User: The target is a transcriptional regulator from Xanthomonadaceae, possibly just one domain of it, and the binder is a nanobody.

Target sequence: MVLTIGINMVFTIPMNPVEHAIEILGSAAALARACHQKPQAITRWRRSGRVPAHHAAAIESATGGTVSRHALRPDVFGAASDTQEVA

Starting nanobody: QVQLVESGGGLVQAGGSLRLSCAASGSTSSIDNMGWYRQAPGKERELVAAIRWSDGSTYYADSVKGRFTISRDNAKNTVYLQMNSLKPEDTAVYYCAAEDDDGDNIYWGQGTQVTVSS

Backbone model:
């Protein structure tokens, strides 16, 4: 996602991957269950836009790969391949 | 603030076993998870196994399920990775990592080489 200005385009702020996962799973509670976490942890993750790296694989699996570990923790797993960024 | 010291890597023949250790010291009270990642040359970093400190629940990558077992010694702030039935594709540098509850901080060990010869 890129920030784009011009021709009546609105700023496109990247949906944080936590919100994307919640959208796919249907609720914050569903995300909490997938990670074996209490709902309070999800509230913190929504606010930060970050999950602990050790939950990234579970979230990727629960979303059928739509929210990848690379989207959730690029600092740990590397950037998502569709951005064509390397190292 | 958190220091991680790995040990137990080495060279082993396929089908063999190794046991990795990772001892954590320093400001460890906020750490909720410890585990191992691995990275081979030209490959992406992979989470291999992890154990949550609060409830002992475990995670394993599909590629290692049934062969690797993660465990912990709470008294020593140490986690262990028992690696059995090793394959050449398990060859990598294995990094111990410790992460707090919210993922705000992740701490890494220096890495230990595991080489599995065919």
């Amino acid at each position: 996602m890129v920030l784009t200005i011009g021709i009546n385009m609105v700023f496109t702020i990247p949906m944080n991957p936590v919100e994307h996962a919640i959208e796919i799973l249907g609720s914050a509670a569903a995300l909490a269950r997938a990670c074996h976490q209490k709902p309070q942890a999800i509230t913190r993750w929504r606010r930060s836009g970050r999950v602990p790296a050790h939950h990234a694989a579970a979230i990727e699996s629960a979303t059928g790969g739509t929210v990848s570990r690379h989207a959730l923790r690029p600092d740990v797993f590397g950037a998502a391949s569709d951005t064509q960024e390397v190292a | 603030q958190v220091q991680l010291v790995e040990s137990g890597g080495g060279l082993v023949q396929a089908g063999g076993s190794l046991r990795l250790s990772c001892a954590a010291s320093g400001s460890t009270s906020s750490i909720d998870n410890m585990g191992w990642y691995r990275q081979a040359p030209g490959k992406e970093r992979e989470l291999v196994a992890a154990i949550r400190w609060s409830d002992g629940s475990t995670y394993y990558a599909d590629s290692v399920k049934g062969r690797f077992t993660i465990s912990r010694d709470n008294a020593k702030n140490t986690v262990y990775l028992q690696m059995n039935s090793l394959k050449p594709e398990d060859t990598a540098v294995y990094y111990c990592a410790a992460e707090d509850d919210d993922g705000d901080n992740i701490y890494w060990g220096q890495g230990t080489q595991v080489t599995v010869s065919s």

Where is the site?

Expert: It spans helices and loops, with basic target residues R44, R50 and R73, a polar group of H36, Q37, H54 and H55, and nonpolar P52, V76 and F77. Numbering is sequential along each chain, without an antibody scheme. All structures and binding effects here are computed, and none is measured.

User: I'll call the best design so far the template. Its D32, in CDR1, has no steady target contact. D32S would impair predicted recognition. True?

Expert: True, recognition is predicted to suffer, and the mutant has no reliable pose. The contacts don't explain why. D32 stays.

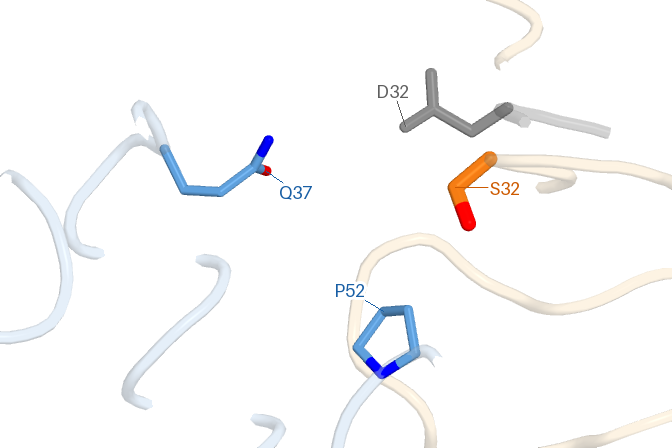
Binder substitution D32S near target Q37 and P52, with the old side chain gray, the new one orange and target residues blue. These views use one predicted model apiece and draw its polar contacts as dashes; some don't hold up in repeat predictions, and the text doesn't count them.

User: The next mutant combines R52E and S57K in CDR2 with D101Y in CDR3. Binder R52 grazes target C35, H36, Q37 and H55, S57 has no steady contact, and D101 forms a salt bridge with target R44. Does the set improve predicted binding, or is it a liability?

Expert: It greatly improves predicted binding and becomes the template. E52 hydrogen-bonds to target Q37, H54 and H55, K57 to the backbone of target H36, and Y101 both bonds to and lies against target R44. Binder Y37 and Y59 also gain hydrogen bonds, though D104 loses its salt bridge with target R50. Glutamate probably suits these hydrogen-bond donors better than arginine does, but no substitution can be credited alone.

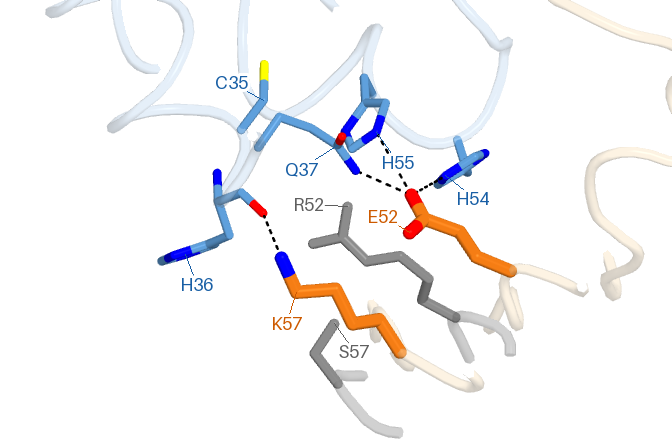
R52E and S57K with target C35, H36, Q37, H54 and H55.

User: In CDR3, E99 rests on target P52, hydrogen-bonds to the A53 backbone and forms a salt bridge with R73. Would E99V be predicted to bind better or worse than the template?

Expert: Far worse, with no dependable pose. Valine can make neither polar interaction through its side chain, which likely removes an anchor.

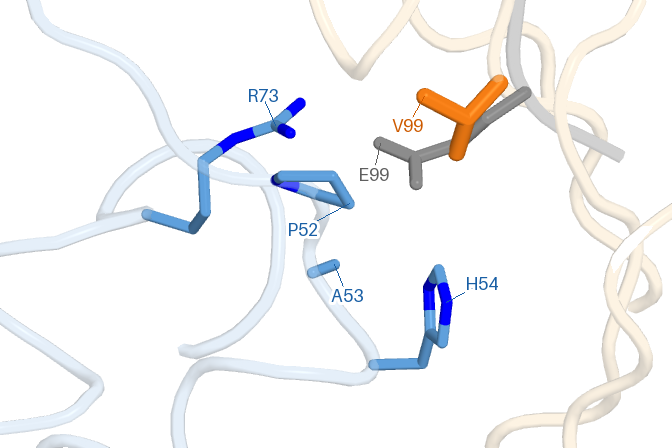
E99V with target P52, A53, H54 and R73.

User: Take E52S, E99Q and Y101F together. Binder E52 bonds to target Q37, H54 and H55, E99 holds A53 and R73, and Y101 engages R44. Which direction does predicted affinity move?

Expert: Sharply downward, and the pose becomes uncertain. The mutant gives up two negative charges and the tyrosine hydroxyl, so several polar links may fail at once. Their shares can't be separated.

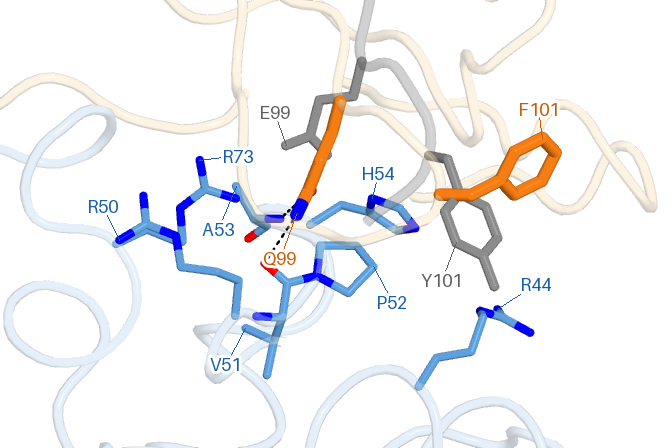
E99Q and Y101F with target R44, P52, A53 and R73.

User: Now E99N, D102E, G103A and I106N, all in CDR3. E99 pairs with target R73, D102 with R44, the G103 backbone bonds to R50, and I106 brushes R73, D75 and V76. Is predicted binding diminished?

Expert: Yes, heavily, and no trustworthy pose emerges. Asparagine is shorter than glutamate and uncharged, so position 99 is a suspect, but the other substitutions may contribute.

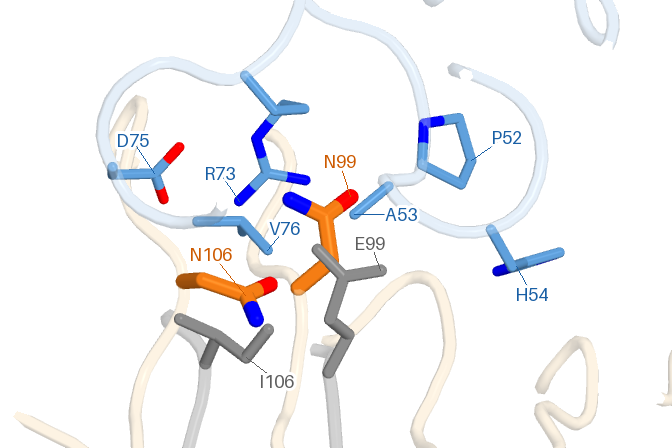
E99N and I106N with target A53, R73, D75 and V76.

User: Binder K57 hydrogen-bonds to the backbone of target H36. Is K57R expected to bind worse?

Expert: No, about equally. Arginine makes the same bond, so either long, basic donor seems to serve. The template keeps K57.

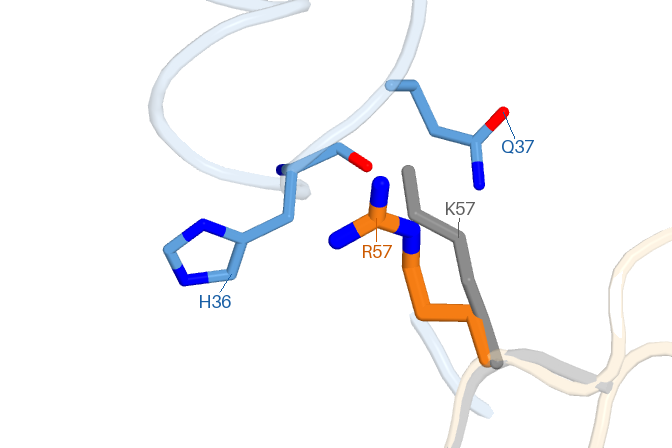
K57R with target H36 and Q37.

User: Binder N33, in CDR1, lies against target H54. E52 bonds to Q37, H54 and H55, while E99 and D102 pair with target R73 and R44. Combining N33D, E52Q, E99V and D102R would impair predicted recognition. True?

Expert: True, the predicted loss is large, and the binder can't be placed with confidence. E99V is already damaging alone, so this says little about the others, although arginine at 102 might repel target R44.

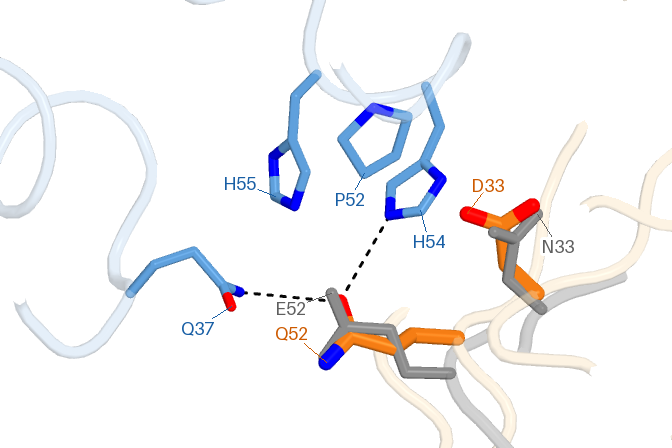
E52Q and N33D with target Q37, P52, H54 and H55.

User: Consider N33L, Y59Q and D102W. Binder N33 touches target H54, Y59 in CDR2 bonds to Q37 and lies against H54 and H55, and D102 pairs with R44. Is this an improvement or a liability?

Expert: It's a serious liability in the predictions. L33 contacts target P52 and H54, and W102 rests on R44 without a salt bridge, but Q59 only skims the histidines. Binder E52 also loses its bond to target H55, and Y101 its packing on R44. The new nonpolar contacts apparently can't replace what is lost, though no single cause is isolated.

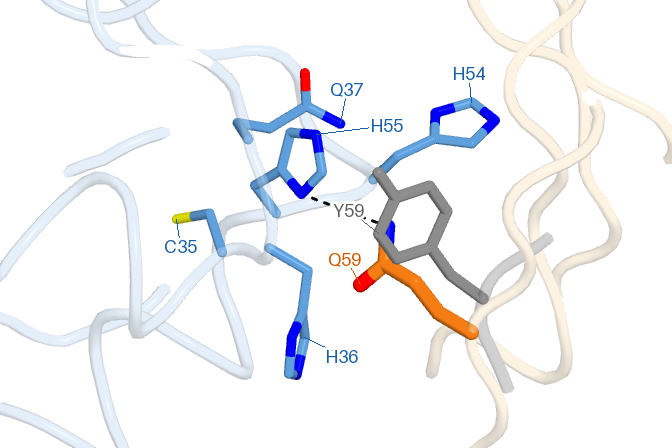
Y59Q with target Q37, H54 and H55.

User: What about E52Y, E99V and D104Y? The glutamates hold the target's Q37, H54, H55, A53 and R73, while D104 in CDR3 just brushes R50. Would this mutant bind better or worse than the template?

Expert: Much worse, by prediction, with no settled pose. E99V could account for that alone, so neither tyrosine can be judged.

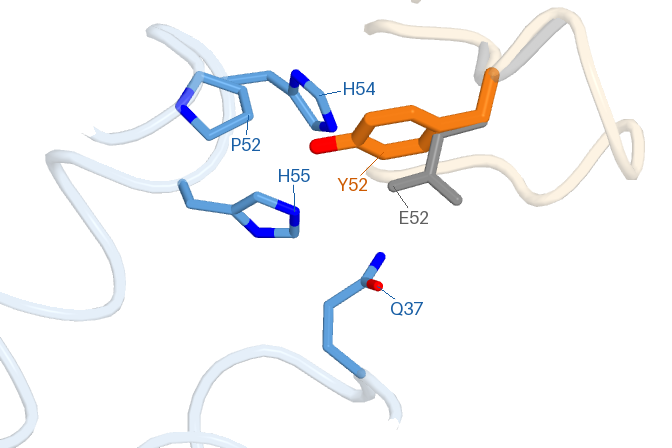
E52Y, overlaid on the template's pose, with target Q37, P52, H54 and H55.

User: Binder G103 hydrogen-bonds to target R50 through its backbone. Which way does predicted affinity move with G103L?

Expert: Upward, and this mutant becomes the template. L103 keeps the backbone bond and settles against target R50, V51 and P52, while the binder's Y101 backbone gains a bond to target R44. Leucine probably covers nonpolar surface that glycine leaves unused.

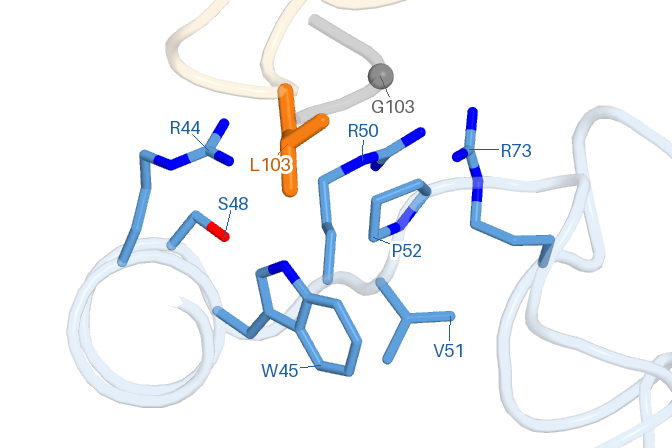
G103L with target R44, R50, V51 and P52.

User: In this template, E99 still bonds to the target's A53 backbone and pairs with R73. Is predicted binding diminished with E99I?

Expert: Yes, greatly. I99 hardly reaches either residue, and framework Y37 loses contact with target F77. The binder's L103 backbone picks up target R73 and I106 meets D75, but these seem poor replacements for the carboxylate's interactions.

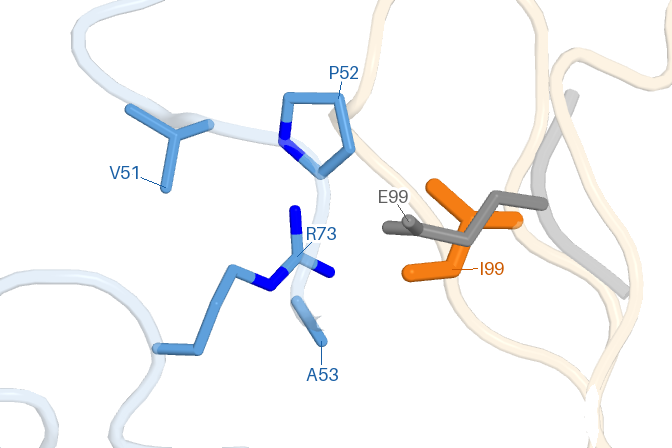
E99I with target V51, P52, A53 and R73.

User: Is E99Y, replacing that same partner of target A53 and R73, going to bind worse?

Expert: Yes, it is predicted to be far worse, with no credible pose. Like valine and isoleucine, tyrosine lacks the negative charge, and its bulk may also fit poorly.

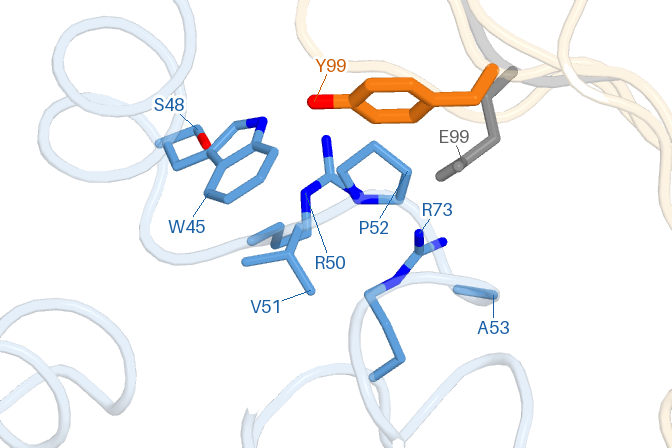
E99Y with target R50, P52, A53 and R73.

User: Next are T28I and N33S in CDR1, W53T in CDR2 and D104R in CDR3. Of the old residues, only N33 has a steady contact, with target H54. This set would impair predicted recognition. True?

Expert: Not true; recognition is predicted to improve, and all four substitutions enter the template. S33 only grazes target H54, the others make no steady contact, and binder E52 loses its bond to target H55. The contacts don't account for the gain.

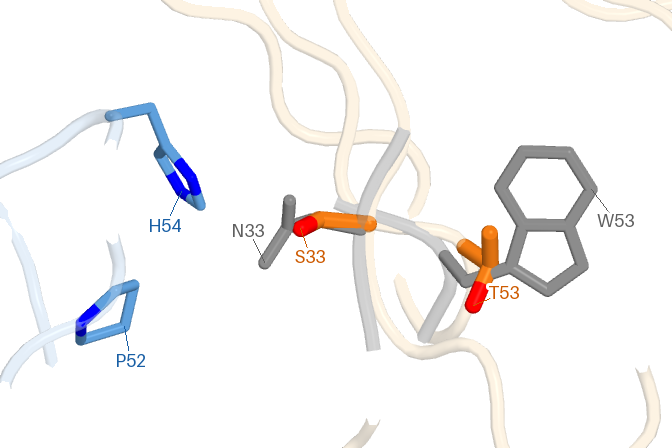
N33S and W53T with target P52 and H54.

User: Now S33D, E99Q and D102N. Binder S33 skims target H54, E99 holds A53 and R73, and D102 now only brushes S48. Do they improve predicted binding, or are they a liability?

Expert: They're a liability. D33 lies against target H54 and N102 stays marginal. Q99 touches target P52 and keeps the A53 bond, but its link to R73 is now a plain hydrogen bond. Framework Y37 also loses its bond to the target's H54 backbone. Losing the charge at 99 is a plausible cause, though not isolated here.

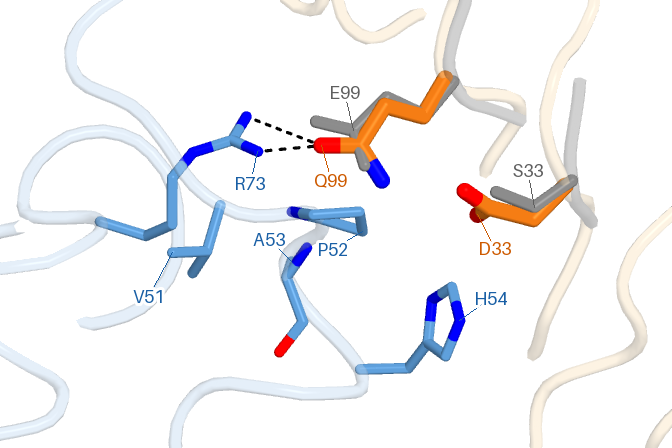
E99Q and S33D with target P52, A53, H54 and R73.

User: Binder S33 has only that light contact with target H54. Would reverting it with S33N give better or worse predicted binding than the template?

Expert: Neither; about the same, so S33 stays. N33 rests on target H54 again, and binder E52 regains its bond to H55. Those contacts seem to add little, and the earlier gain probably comes from somewhere among T28I, W53T and D104R.

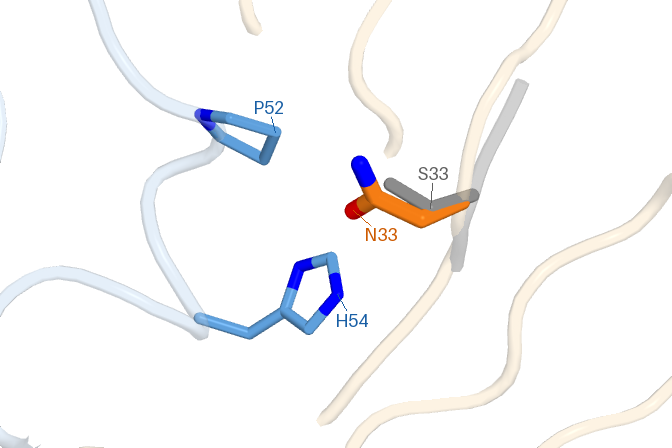
S33N with target P52 and H54.

User: Take D32Y, S33L, E52Q and Y101Q. Binder D32 now forms a salt bridge with target R44, S33 grazes H54, E52 bonds to Q37 and H54, and Y101 lies on R44 and bonds to it through the backbone. Which direction does predicted affinity move?

Expert: Steeply downward, without a reliable pose. Removing both an acid and an aromatic ring from around target R44 could be costly, as could neutralizing E52, but the effects are entangled.

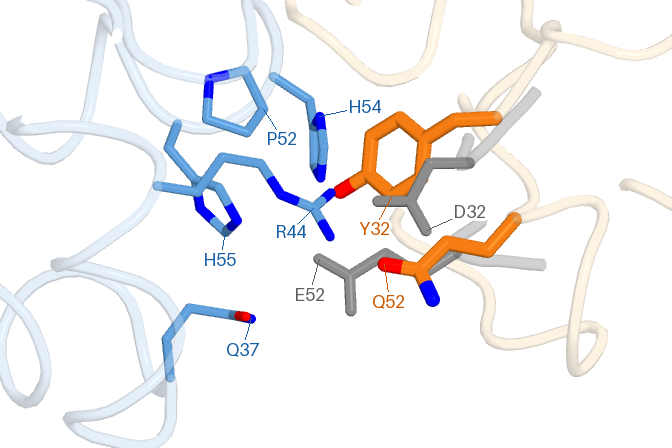
E52Q and D32Y with target Q37, R44, H54 and H55.

User: Which design is best overall?

Expert: The one carrying T28I, N33S, R52E, W53T, S57K, D101Y, G103L and D104R. It has a confidently modelled interface and is predicted to bind far better than the start.

Final sequence: QVQLVESGGGLVQAGGSLRLSCAASGSISSIDSMGWYRQAPGKERELVAAIETSDGKTYYADSVKGRFTISRDNAKNTVYLQMNSLKPEDTAVYYCAAEDYDLRNIYWGQGTQVTVSS

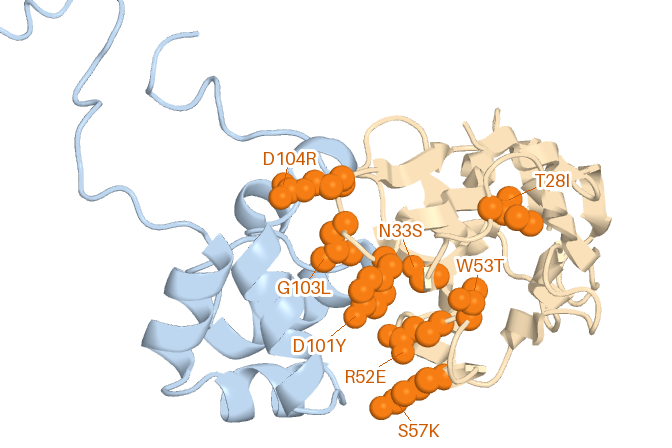
The whole final complex, with the target pale blue, the binder pale orange and side chains that differ from the start as orange spheres.

User: So what does this target want from a binder?

Expert: The predictions most clearly favor glutamate at binder position 99, reaching target R73 and the A53 backbone, and leucine over glycine at 103, covering target R50, V51 and P52. Lysine and arginine serve equally at 57, beside the target's H36 backbone, as do serine and asparagine at 33.

They also favor an acidic E52 and an aromatic Y59 facing the target's Q37 and histidines, and Y101 against target R44, though these are only tested in combinations. Binder D32 ends up paired with target R44 too. In the framework, Y37, L47 and W108 supply aromatic and nonpolar cover for target H54, V76 and F77, and E44 bonds to target H70, but none is varied.

The predictions argue against nonpolar or aromatic residues at 99, serine at 32, and stripping several polar contacts at once. Every mutant that replaces E99 or E52 fares worse, with E99 supported by single substitutions.